# Point mutations in a nanobody against a DUF1659 protein

The target was a DUF1659 domain-containing protein from Eubacteriales.

Target sequence: MAVVSTPNASSIKVKFDHGTDLNGDRVIKTKTYSSIKSGATNDNVMSVVIALSDLQQHTLCGTNRLDNSSLSE

Starting nanobody (VHH) sequence: QVQLVESGGGVVQPGRSLRLSCAASGFTDSTAYMGWYRQAPGKQRELVASIIPLFNDLNYADSVKGRFTISRDNSKNTMYLQMNSLKPEDTAVYYCATITRDPRTGRHSMHWGQGTQVTVSS

The site on the target comprised a helical face between N44 and L55, the strand residue Y33, and the loop residues S35, I36, K37 and A40. Numbering is sequential along each chain and follows no antibody scheme. Nothing was measured: all structures and effects on binding were computational predictions. Each mutation was made in the working design, the best sequence up to that point.

## Design 1: M110R

Per the model, M110R in CDR3 probably lowered affinity for the target. Neither the starting nanobody nor this more positively charged variant could be placed reliably on the target, so no contact explained the loss.

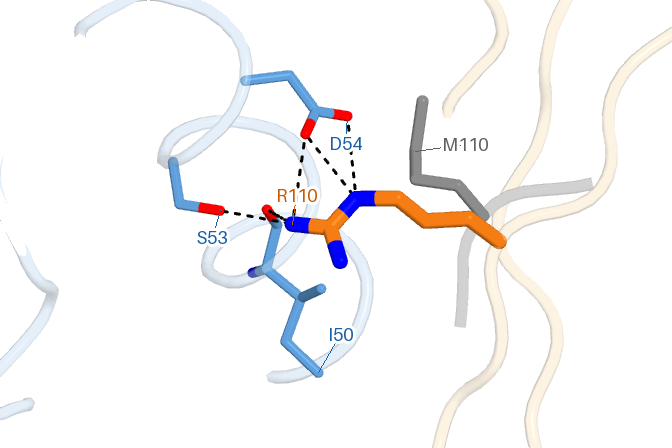
M110R near target I50, S53 and D54, with the old binder laid onto the new pose (old side chain gray, new side chain orange, target residues blue). The close-ups each come from a single predicted structure, whose polar contacts are dashed; a bond that most other predictions lack is treated as absent in the text.

## Design 2: F55W

The predicted affinity conferred by F55W trailed that of the working design. Tryptophan enlarged this CDR2 aromatic, but the pose remained too uncertain to show whether bulk was responsible.

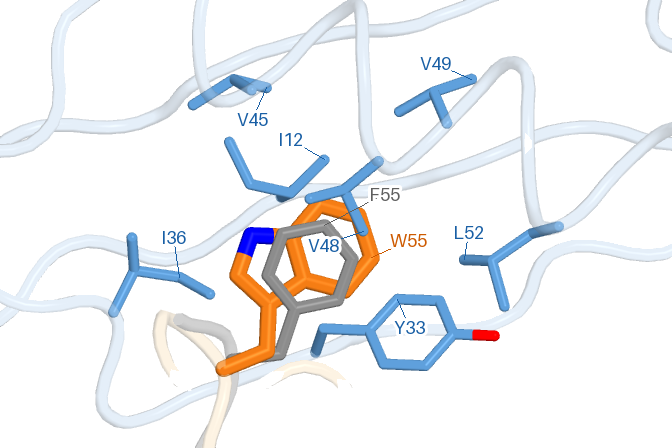
F55W with target Y33, I36, V48 and L52.

## Design 3: L54F

Once L54F was introduced, the modelled interaction weakened. A rigid ring replaced a branched aliphatic side chain in CDR2, with no dependable contacts to interpret.

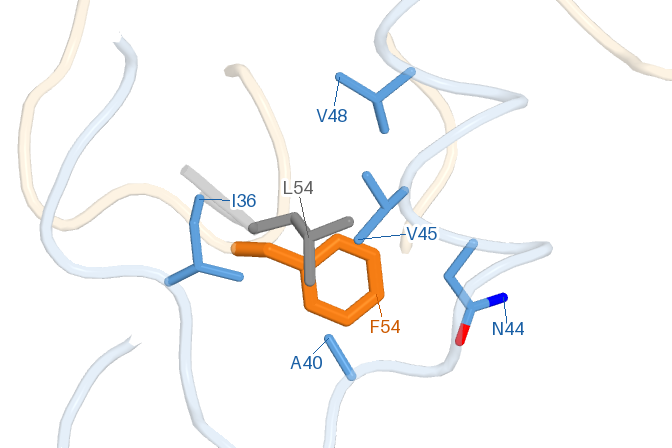
L54F with target A40, N44, V45 and V48.

## Design 4: H108K

For H108K, the calculations indicated a probable loss of affinity. The CDR3 imidazole became a flexible cation, and the binding mode stayed unresolved.

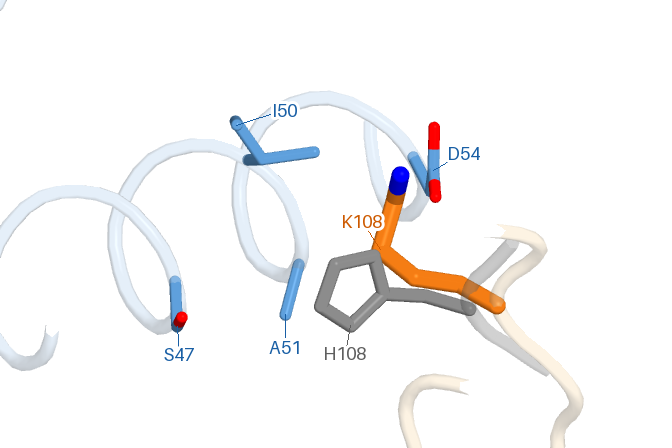
H108K with target S47, I50, A51 and D54.

## Design 5: F55Y

With F55Y, predicted binding came out weaker than for the working design. The mutation added only a hydroxyl to the CDR2 ring, whose surroundings could not be established.

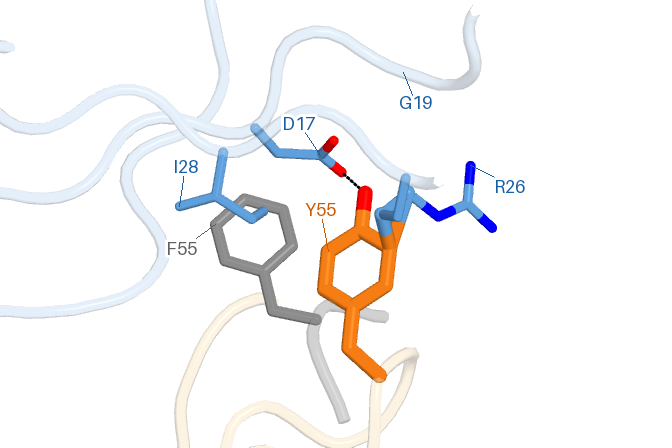
F55Y near target D17, G19, R26 and I28, with the old binder laid onto the new pose.

## Design 6: F55N

The F55N variant was predicted to bind more loosely. A small polar amide offered less hydrophobic surface than phenylalanine, although no trustworthy pose linked this to the result.

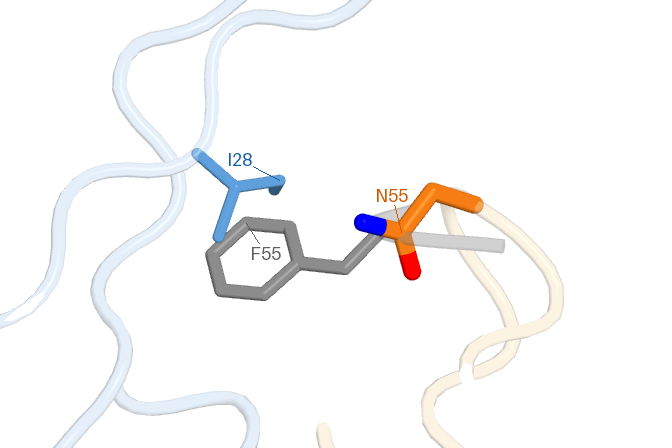
F55N near target I28, with the old binder laid onto the new pose.

## Design 7: D57L

According to the model, D57L probably reduced affinity. Leucine removed a negative charge from CDR2, but uncertain placement left the cause open.

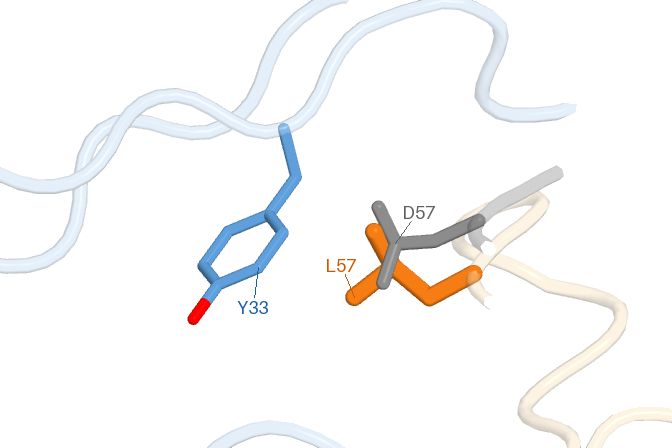
D57L with target Y33.

## Design 8: Y33P

The computed affinity with Y33P in the binder's CDR1 roughly equalled that of the working design. Exchanging the aromatic side chain for backbone-restricting proline did not settle the pose, and the starting sequence was retained.

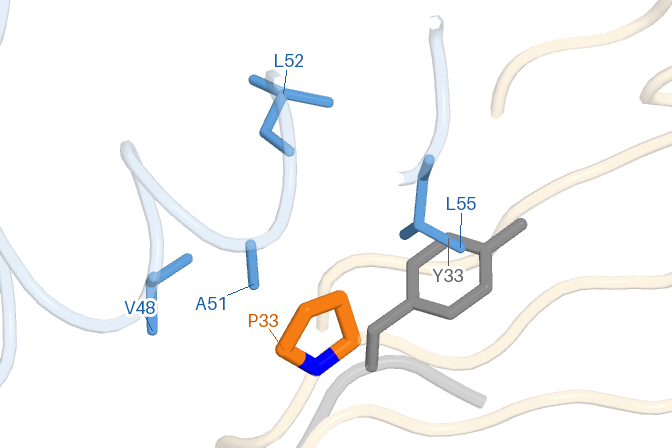
Binder Y33P with target V48, A51, L52 and L55.

## Design 9: R101K

Once R101K was introduced into CDR3, the predicted interaction strengthened greatly, and this variant became the working design. A defined pose emerged, with binder L54 and F55 against a largely hydrophobic patch that included target V45 and V48.

K101 itself made no persistent contact with the target, so its contacts did not explain the gain. Lysine preserved the positive charge, and one possibility is that the bulkier guanidinium group of arginine had hindered this arrangement.

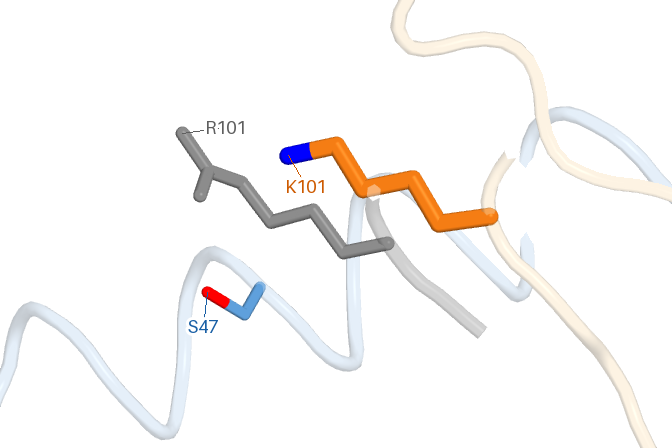
R101K with target S47.

## Design 10: M110R

For M110R, now on the R101K background, the calculations pointed to a large loss of affinity. Binder M110 had rested against target L55, whereas the arginine variant could no longer be placed reliably. A charged group was presumably a poor partner for that leucine.

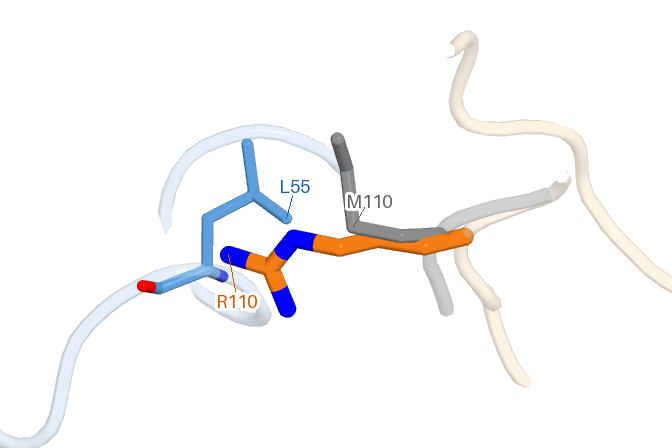
M110R near target L55, with the variant laid onto the earlier design's pose.

## Design 11: L54Y

With L54Y, modelled binding came out weaker than for the working design. Binder L54 had nestled against target A40, N44, V45 and V48. Tyrosine kept A40 and N44 and formed a main-chain hydrogen bond with the backbone of target K37, but lost the valines.

The pose also shifted, separating binder F55 from target V49 and binder D57 from target Y33, and breaking the hydrogen bond from binder N56 to the target S35 backbone. Together with L54F, this suggested that aromatic rings fitted here less well than leucine.

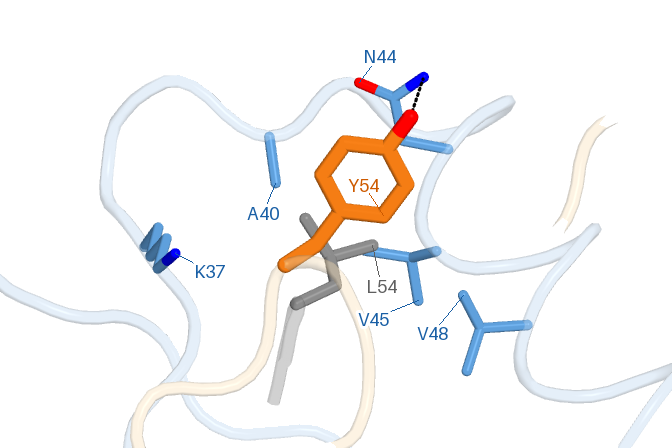
L54Y with target K37, A40, N44, V45 and V48.

## Design 12: D57Y

The D57Y variant was predicted to bind about as before and was not carried forward. Like aspartate, tyrosine lay against target Y33, and it added packing and a hydrogen bond with target K31. These brought no clear benefit, perhaps because a hydrogen bond to a flexible lysine competes with water.

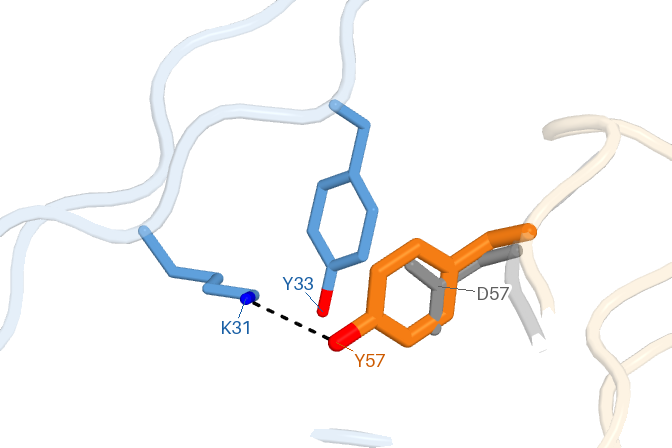
D57Y with target K31 and Y33.

## Design 13: F55K

Per the model, F55K probably lowered affinity sharply. Binder F55 had sat among target Y33, I36, V45, V48, V49 and L52, bridging strand, loop and helix. With lysine the defined pose was lost, consistent with the cost of putting a charge in a nonpolar pocket.

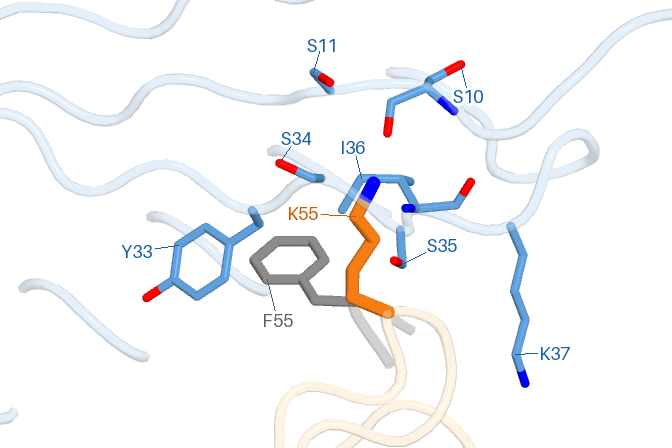
F55K near target Y33, S35, I36 and K37, with the variant laid onto the earlier design's pose.

## Design 14: F55I

The predicted affinity conferred by F55I fell far below that of the working design. Although isoleucine is hydrophobic, this variant also lacked a reliable pose. Its shorter, β-branched side chain probably could not fill the space occupied by the flat ring.

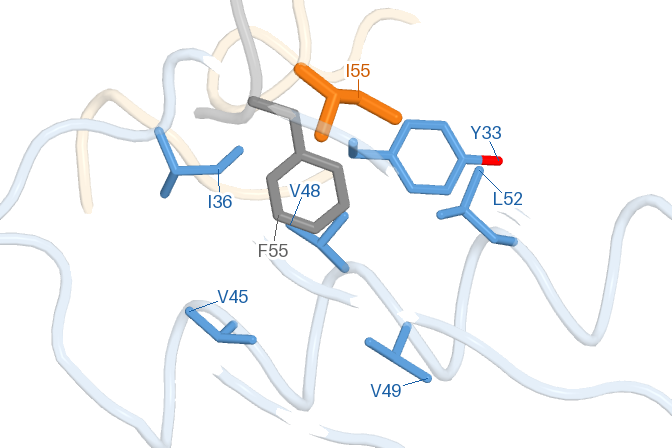
F55I with target Y33, I36, V45, V48, V49 and L52.

## Design 15: A32L

Once A32L was introduced into CDR1, the modelled interaction strengthened, and the mutation joined R101K in the working design. Alanine had made no lasting contact, whereas leucine reached S47, V48 and A51 on the target helix.

CDR3 contacts changed too. Binder K101 gained a hydrogen bond to target S47, and binder H108 came against S47 while giving up its packing and hydrogen bonds with target D54. The added nonpolar coverage and new S47 contacts apparently outweighed that loss.

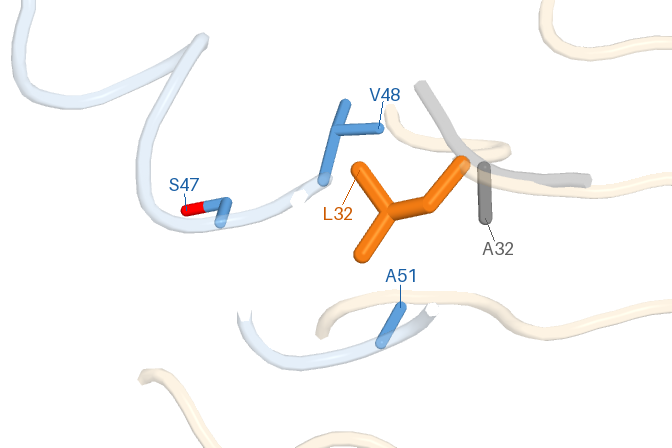
A32L with target S47, V48 and A51.

## Design 16: H108I

For H108I, the calculations suggested no real difference in affinity, and histidine was kept. Binder H108 had touched target S47, I50 and A51, and isoleucine retained S47 and I50. The imidazole thus seemed dispensable in this background, although lysine had been unfavorable in the starting sequence.

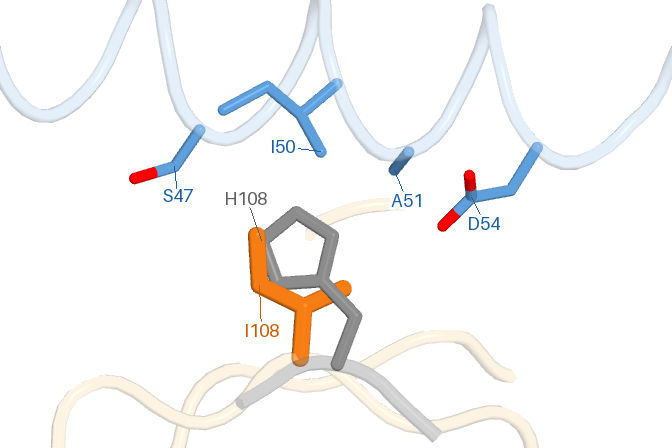
H108I with target S47, I50, A51 and D54.

## Design 17: F55M

With F55M, predicted binding came out far weaker than for the working design. Methionine kept contact with target Y33, I36 and V48 and reached I12, but lost V45 and L52. New packing between binder K101 and target S47 did not compensate. A flexible thioether probably could not reproduce the broad surface of the phenyl ring.

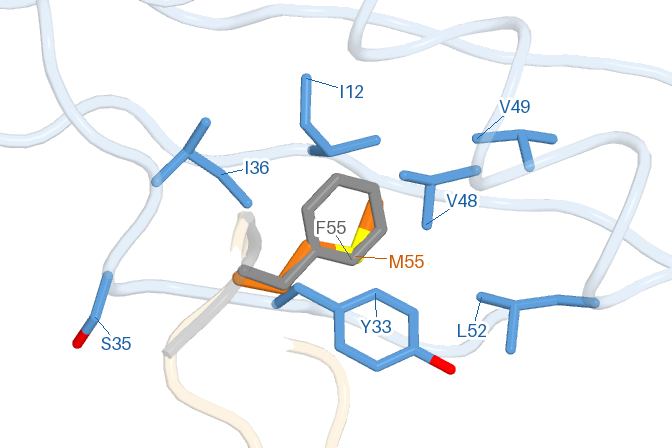
F55M with target I12, Y33, I36, V48 and L52.

## Final design: A32L and R101K

The best design overall was design 15, carrying A32L and R101K. Its predicted binding was far stronger than that of the starting nanobody, and its interface was modelled with moderate confidence.

Final sequence: QVQLVESGGGVVQPGRSLRLSCAASGFTDSTLYMGWYRQAPGKQRELVASIIPLFNDLNYADSVKGRFTISRDNSKNTMYLQMNSLKPEDTAVYYCATITKDPRTGRHSMHWGQGTQVTVSS

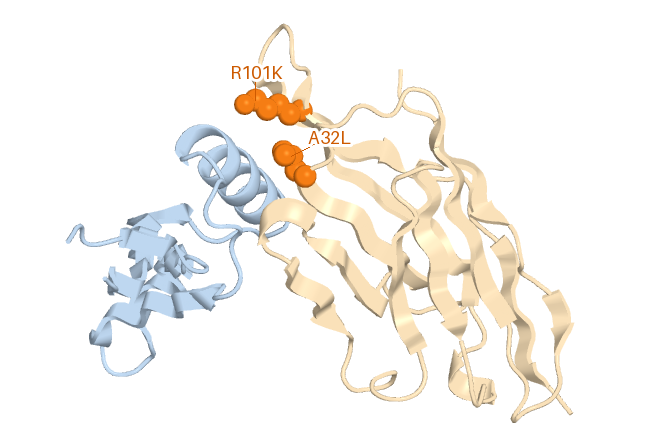
The final complex, with the target pale blue, the binder pale orange, and the A32L and R101K side chains as orange spheres.

## What the predictions favored

The predictions favored closely fitted hydrophobic side chains, centered on CDR2. Binder position 55 called for phenylalanine, lodged among target Y33, I36, V45, V48 and L52. Every replacement tried fared worse, whether larger, polar, charged or aliphatic, although tryptophan, tyrosine and asparagine were examined only before a pose emerged. Leucine was preferred to aromatics at binder position 54, and to alanine at position 32, where it extended the interface along the helix.

In CDR3, lysine was strongly favored over arginine at position 101 and ultimately hydrogen-bonded to target S47. Methionine was preferred to arginine at position 110, beside target L55. Binder Y33, I52 and I99 supplied further packing, and binder N56 hydrogen-bonded to the target S35 backbone, but none of these was varied in the defined pose. Binder positions 57 and 108 were more permissive, accepting tyrosine and isoleucine respectively, though D57L and H108K were unfavorable in the starting sequence.

The predictions argued most clearly against replacing binder F55, putting an aromatic ring at position 54, or using arginine at position 101 or 110.